# Editing a minibinder against immunity protein 70

The target is immunity protein 70 of a polymorphic toxin system from Pseudomonadota, possibly a single domain of it.

Target sequence: MGIGIQLGRVTDEIGSSDFLYAFFSTITGNLEPDGWGSRFPIIMKQFYTGCVQKSDAAAALSEMHVIRTELAEMPPAHAIWSLDDRAQRPPWGDDIAPEIDSLGTYFVTAHGRDLITLLIDVLEALQEGEDTSARIVDY

Starting binder sequence: EIYLSLAKIPGGKYLSKKLLEEDGVFKILEEKEVDEEEAKRIVEEFNKNVPEEEKVYSLFFFRRLPPQ

Folding the sequences together gives this model.
């Protein structure tokens, strides 16, 4: 079972639900000392668990820019695969591409796309285009 | 149209939402935190009302509910 991001009739692949949860766990564990969604409520509470409306696209995009900037300052070792089990490590262990030198580029989709860039691109398209929402869906 | 979403959140819990979709705009009708056993029951109930090829086999999904 796979997870994708849907805008209009286009769905871009992300990966497994565990991979998606790892990305959001990494945000909370490194950037949200007051808990899940305390700094990034639209990304963490709306987008992750459903959809973002066009009317919230600008705010969601602002949150993603902060996330990208701050994760880019952190080493890959700070990735958190599950907030529920901080000892859990990624299935690939230490076998990561040498060009991945921060959490800003650490999360790569099943099709080799930078996840943060994908999310930002979708939110920009939602803001600028005709579609009314962006959705994270199972497919 | 009514949509149901389910996703893992911290603490071994899940966030369940029902959303009303009208003209591409979603409004939250219901939102609750549930434990894993209730999340499994939610999936079981969803699966009763859909054909085999549309069944969900995980605790993460965003799906339209069939009309009753």
């Amino acid at each position: 079972m796979g997870i994708g991001i849907q805008l209009g009739r286009v769905t871009d692949e992300i990966g497994s639900s565990d991979f998606l949860y790892a990305f959001f766990s990494t945000i909370t564990g490194n950037l949200e000392p007051d808990g899940w969604g305390s700094r990034f409520p639209i990304i963490m509470k709306q987008f992750y668990t459903g959809c973002v409306q066009k009317s919230d696209a600008a705010a969601a995009l602002s949150e993603m820019h902060v996330i990208r900037t701050e994760l880019a300052e952190m080493p890959p070792a700070h990735a958190i695969w599950s907030l529920d089990d901080r000892a859990q490590r990624p299935p690939w262990g230490d076998d990561i591409a040498p060009e991945i030198d921060s959490l800003g580029t650490y999360f790569v989709t099943a099709h080799g796309r930078d996840l943060i860039t994908l999310l930002i691109d979708v939110l920009e398209a939602l803001q600028e285009g005709e579609d009314t929402s962006a959705r994270i869906v199972d497919y | 149209e009514i949509y149901l979403s389910l996703a893992k959140i911290p603490g071994g819990k899940y966030l369940s939402k029902k959303l009303l979709e009208e003209d591409g705009v979603f409004k939250i009708l219901e939102e609750k935190e549930v434990d894993e056993e209730e999340a499994k029951r939610i999936v079981e109930e969803f699966n009763k009302n859909v054909p085999e090829e549309e069944k969900v086999y995980s605790l993460f999904f965003f799906r339209r509910l069939p009309p009753q």

All structures and binding changes described here are computational predictions, not experimental observations.

## The binder's second strand and C-terminal segment

The edit L15->R, in the binder's second strand, is predicted to strengthen binding. Leucine rests against T49 in a target loop, and arginine does the same, with no new hydrogen bond or salt bridge. Its long aliphatic stem can stand in for leucine, but the contacts do not explain the gain. This mutant becomes the template.

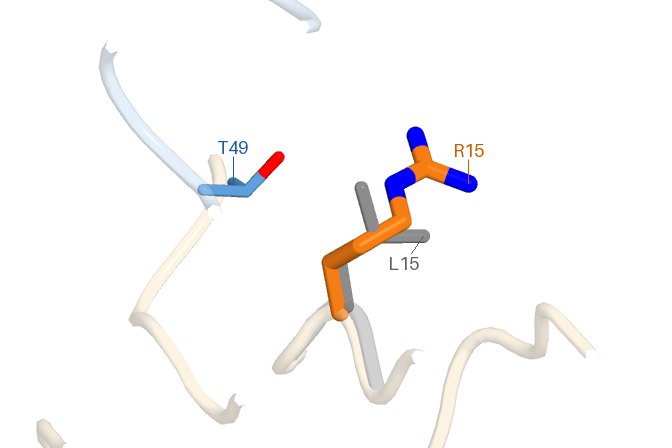
The L15->R edit beside target T49, with the old side chain in gray, the new one in orange and target residues in blue. Each close-up shows one of several predicted models, with close polar atoms joined by dashes; the discussion ignores those that don't recur across predictions.

With F60->N, predicted affinity decreases sharply. F60 projects from a binder loop onto a largely hydrophobic patch formed by target I3, S17, L20 and I136. The mutant cannot be placed reliably on the target, probably because a small polar amide is a poor substitute for the ring on this surface.

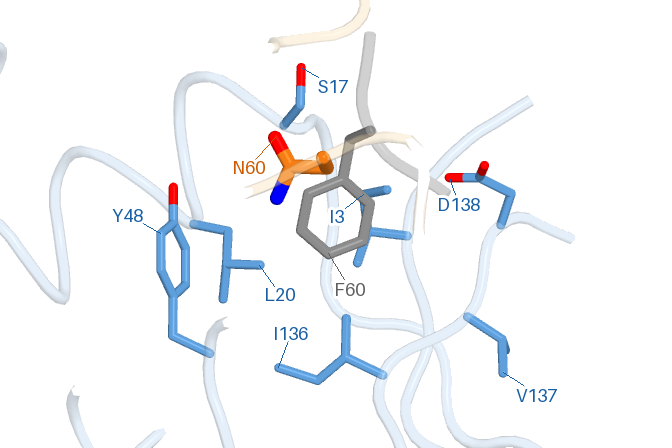
The F60->N edit among target I3, S17, L20, Y48 and I136.

The double mutant I9->K, R63->K scores far below the template. In the template, I9 of the first strand only grazes target Y21 and D84, while R63 of the fourth strand lies against target D138 and forms a salt bridge with it. The mutant has no dependable bound structure, and this comparison alone cannot divide the loss between the edits.

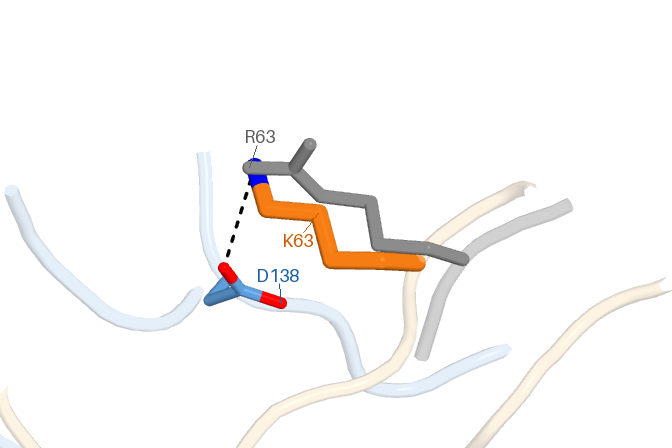
The R63->K edit next to target D138.

R63->F is computed to be strongly unfavorable. The ring still touches target D138 but cannot form the salt bridge, and neighboring binder F61 loses its own contact with that residue. The acidic side chain appears to need a positively charged partner here, for which bulk is no substitute.

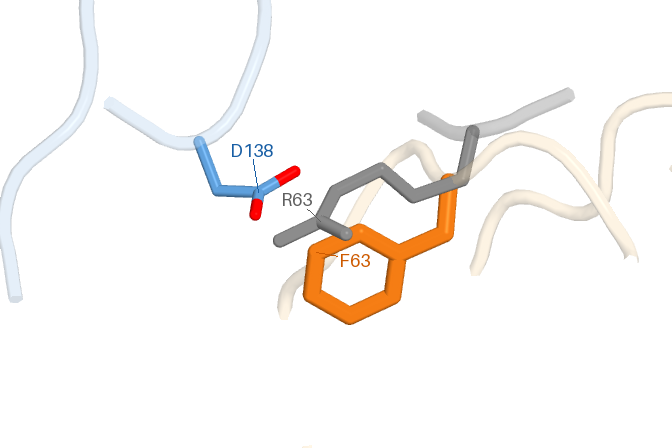
The R63->F edit next to target D138.

Changing the preceding residue, F62->T, is predicted to weaken binding greatly. F62 spans target G50, R135 and V137, and its backbone hydrogen-bonds to target D138. Threonine keeps only the backbone bond. Binder R63 also stops resting against D138, although binder F60 gains contact with target Y48. A short, branched side chain seems unable to reach across from the target strand to the G50 loop.

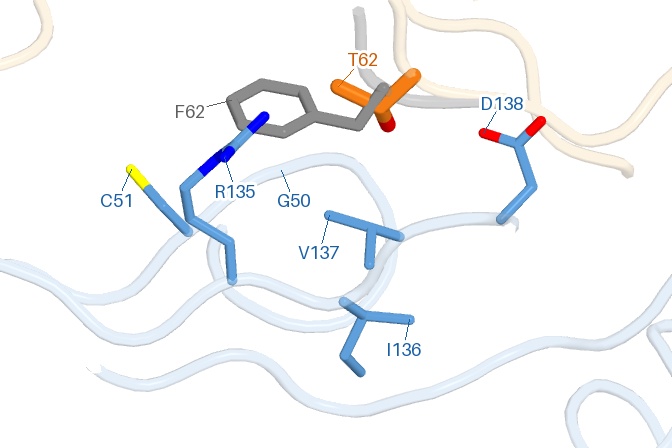
The F62->T edit with target G50, R135, V137 and D138.

The mutant combining F60->I and F61->V scores well below the template, a large drop. I60 still meets target I3 and S17 but no longer reaches L20 or I136, and V61 hardly touches target D138, against which F61 rests. Incomplete coverage of the hydrophobic patch is a plausible cause, though either edit could contribute.

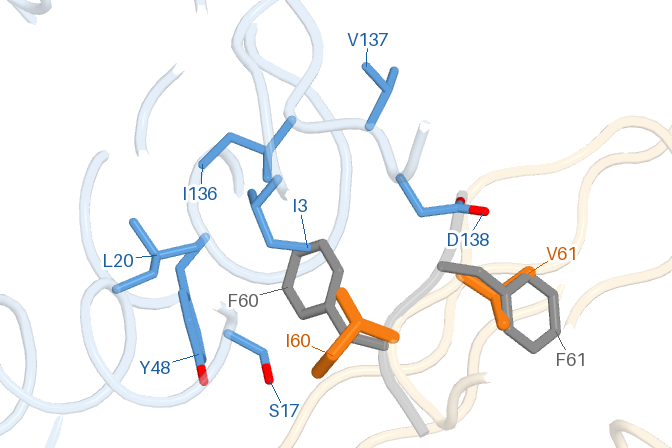
The F60->I and F61->V edits with target I3, S17, L20, I136 and D138.

## The binder's first strand and adjoining loop

Predicted affinity decreases steeply with P10->E. This proline sits in the binder loop after the first strand, nestled against target W36 and L83, and the mutant yields no trustworthy complex. Glutamate would bring a charge to a nonpolar surface and relax a backbone that proline holds rigid, and either effect could account for the loss.

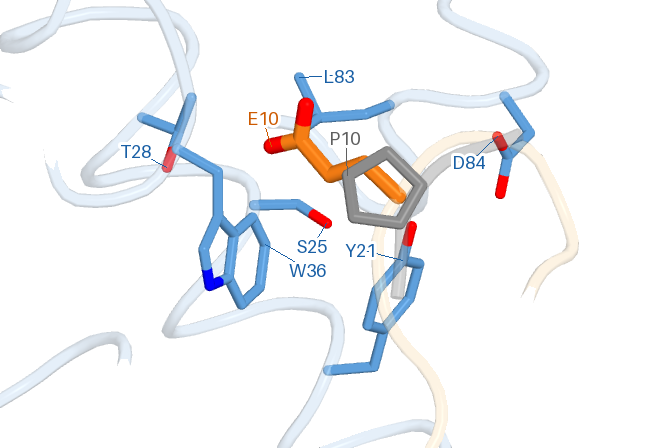
The P10->E edit, laid onto the template's pose, near target W36, L83 and D84.

K8->S, in the first strand, is computed to be highly unfavorable. Lysine lays its stem along target Y21, forms a salt bridge with target D84 and makes a backbone hydrogen bond to target Y48. The mutant's position on the target is uncertain. Serine could in principle keep the backbone bond, so the missing length and charge are the likelier explanation.

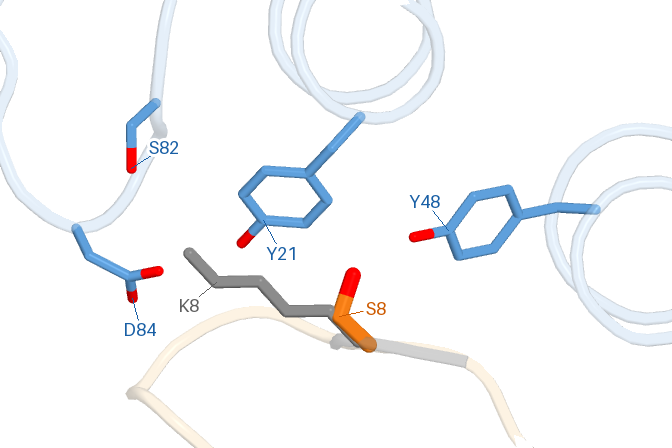
The K8->S edit, laid onto the template's pose, with target Y21, Y48 and D84.

## Strand contacts at target T49, R135 and D138

Together, K17->H and R63->K are predicted to weaken binding. K17, in the binder's second strand, hydrogen-bonds to target T49 and to the backbone of target K45, whereas the shorter histidine merely brushes T49. K63 preserves both the close contact and the salt bridge with target D138, and binder V25 gains a contact with target T132. The lost hydrogen bonds are therefore the more likely cause, although neither edit is tested alone. Since K63 is compatible with a bound structure here, I9->K becomes the stronger suspect in the earlier pairing.

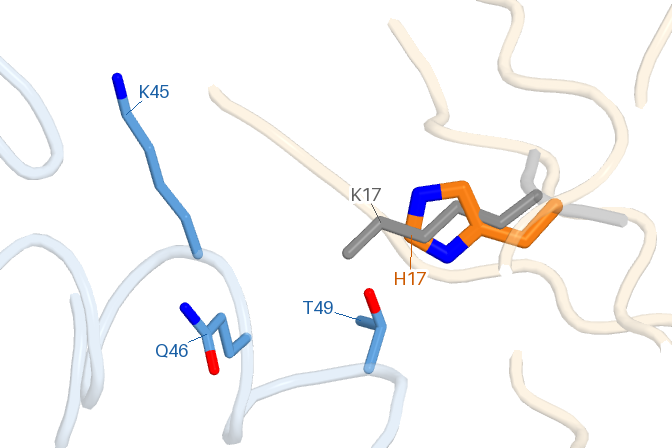
The K17->H edit with target K45, Q46 and T49.

The mutant carrying Y3->E and F62->I scores far below the template. In the binder's first strand, E3 forms a salt bridge with target R135, which Y3 scarcely contacts. I62 keeps target V137 and the backbone bond to D138 but gives up G50 and R135. Binder F60 also loses target I136, and binder F61 loses D138. The result resembles F62->T, suggesting that branching close to the backbone suits position 62 poorly, but the effect of E3 cannot be separated out.

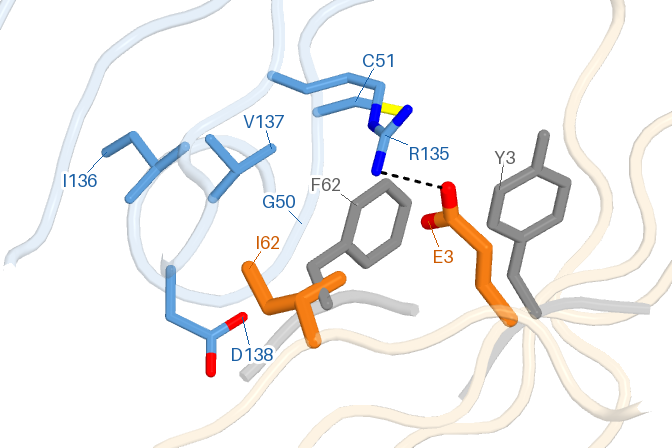
The F62->I and Y3->E edits with target G50, R135, V137 and D138.

F61->Y is computed to be unfavorable. The edit adds only a hydroxyl to this fourth-strand residue, yet its contact with target D138 becomes marginal, while binder F60 picks up target Y48. The hydroxyl finds no hydrogen-bond partner on the target. These small shifts do not clearly explain the decrease.

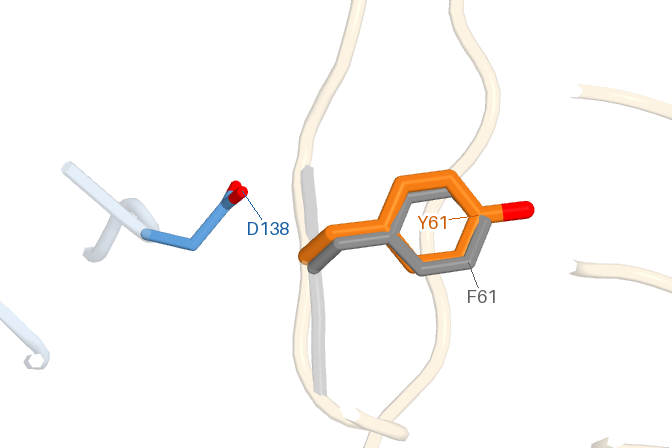
The F61->Y edit next to target D138.

## The binder's N-terminal segment

P10->R is predicted to weaken binding severely. The mutant has no reliable placement, so nothing can be seen to replace proline's contacts with target W36 and L83. Both charges now fare badly at this position, which suggests that proline's compact, nonpolar ring or its hold on the loop is what matters.

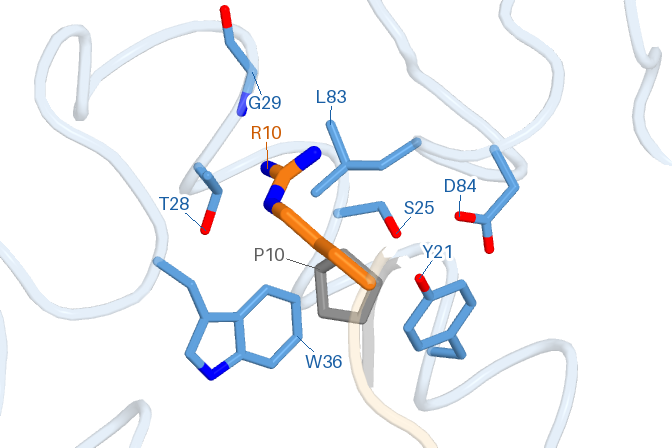
The P10->R edit, laid onto the template's pose, near target W36, L83 and D84.

When Y3->D is paired with K8->A, predicted affinity decreases by a large margin. No convincing complex is modelled. Y3 has only a glancing contact with target R135 to lose, whereas alanine at position 8 can neither cover target Y21 nor pair with target D84. This agrees with K8->S, although D3 may add to the loss.

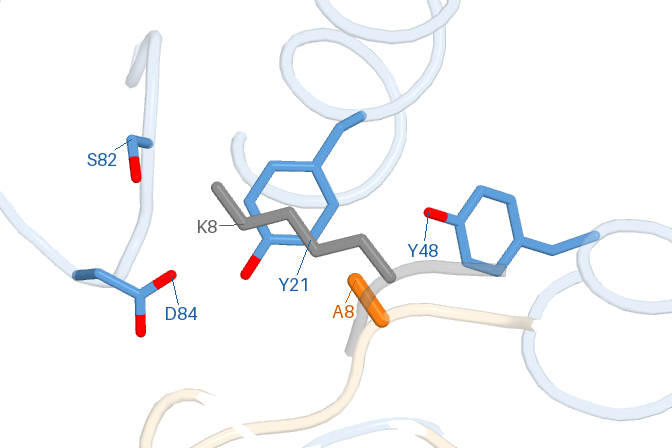
The K8->A edit, laid onto the template's pose, with target Y21, Y48 and D84.

## The surface around target C51 and R135

F26->V, in the binder's third strand, scores above the template. F26 lies across target C51, S133 and R135, with a backbone hydrogen bond to target Q53. Valine keeps that bond and the C51 contact, and settles against Q53 while withdrawing from S133 and R135. Binder Y3 now rests on and hydrogen-bonds to R135, and binder E21 gains a hydrogen bond to S133, although binder G24 loses its backbone bond to target T132. Removing the ring may leave room for these polar partners to approach. The edit joins R15 in the new template.

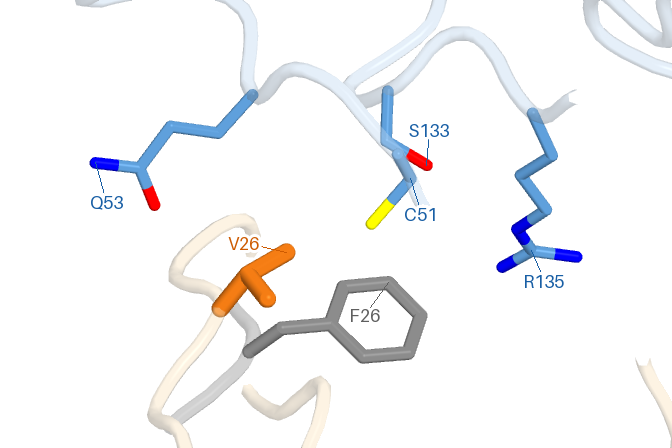
The F26->V edit with target C51, Q53, S133 and R135.

On this template, E21->S is computed to be very unfavorable. E21, in the binder's second strand, hydrogen-bonds to target T132 and S133 and forms a salt bridge with target R135. Serine retains only a faint contact with R135, and a new contact between binder K17 and target T49 does not compensate. The site seems to require the reach and negative charge of glutamate.

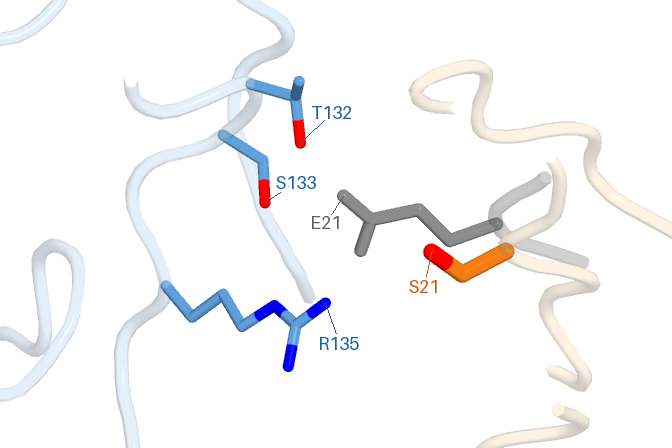
The E21->S edit with target T132, S133 and R135.

The pair P10->V and F60->A is predicted to weaken binding drastically. The edits replace the ring resting on target W36 and L83 and the ring covering target I3, S17, L20 and I136, and the mutant's binding mode is left undetermined. Both positions are sensitive to single edits, so either may be responsible, even though both replacements are nonpolar.

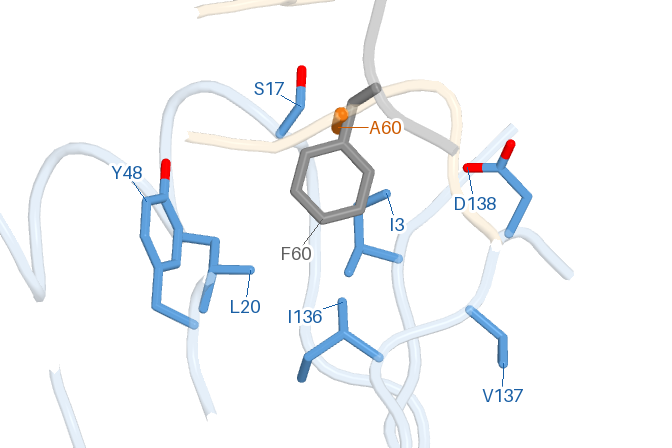
The F60->A edit among target I3, S17, L20 and I136.

With F61->M and F62->N together, predicted affinity increases. M61 has only slight contact with target D138. N62 gives up the ring's contact with target R135 but keeps V137 and the backbone bond to D138, and it adds hydrogen bonds to the backbones of target G50 and I136. Elsewhere, binder K17, L19 and Y57 come to rest against target T49, G50 and M1, respectively, while binder Y3 loses its hydrogen bond to R135 and binder A7 loses contact with T49. The amide appears to link the target's loop and strand by polar means, a span that threonine and isoleucine do not make. Neither edit is isolated, so the gain belongs to the pair, and both are carried forward.

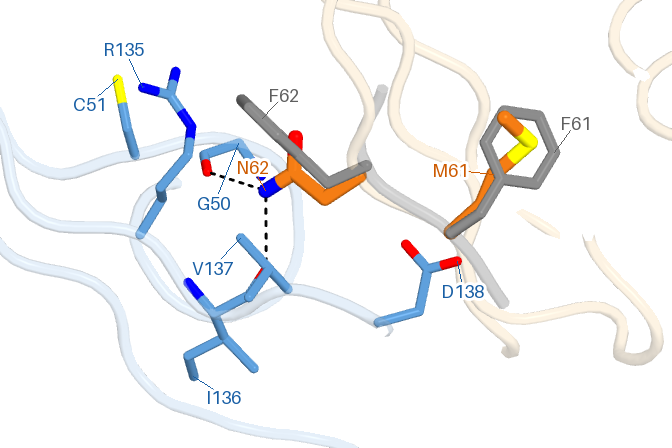
The F62->N and F61->M edits with target G50, I136, V137 and D138.

## The complete interface

The best design overall carries L15->R, F26->V, F61->M and F62->N. It scores far above the starting binder, and its interface is predicted with confidence.

Final binder sequence: EIYLSLAKIPGGKYRSKKLLEEDGVVKILEEKEVDEEEAKRIVEEFNKNVPEEEKVYSLFMNRRLPPQ

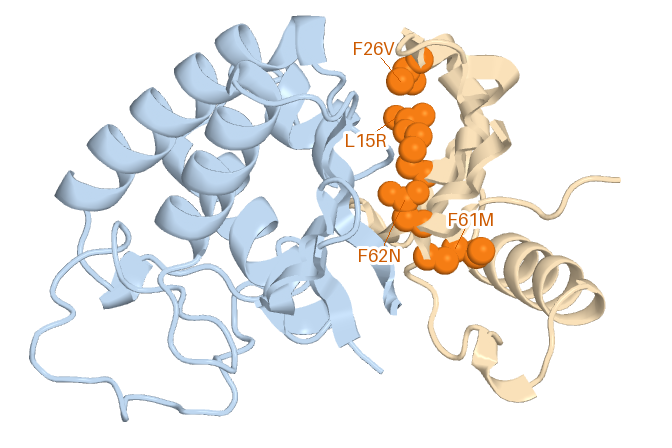
The whole final complex, with the target in pale blue, the binder in pale orange and the side chains that differ from the start as orange spheres.

The predictions favor a binder that keeps its ring-shaped anchors: F60 on the patch around target I3, L20 and I136, and P10 against target W36 and L83. They also favor long charged side chains opposite the target's charges, with K8 lying along Y21 to reach D84, E21 meeting R135, and a basic residue at position 63 meeting D138. Binder K17 appears useful for its hydrogen bonds to target K45 and T49, and arginine is preferred to leucine at position 15 for reasons the contacts leave open.

Elsewhere, the predictions favor less bulk. Valine at position 26 seems to open target S133 and R135 to polar partners, and asparagine at position 62, accompanied by M61, bonds to the target backbone at G50 and I136. The edits to avoid are those that shrink F60, put a charge in place of P10, shorten K8 or E21, remove the charge at position 63, or install tyrosine at 61 or a beta-branched side chain at 62.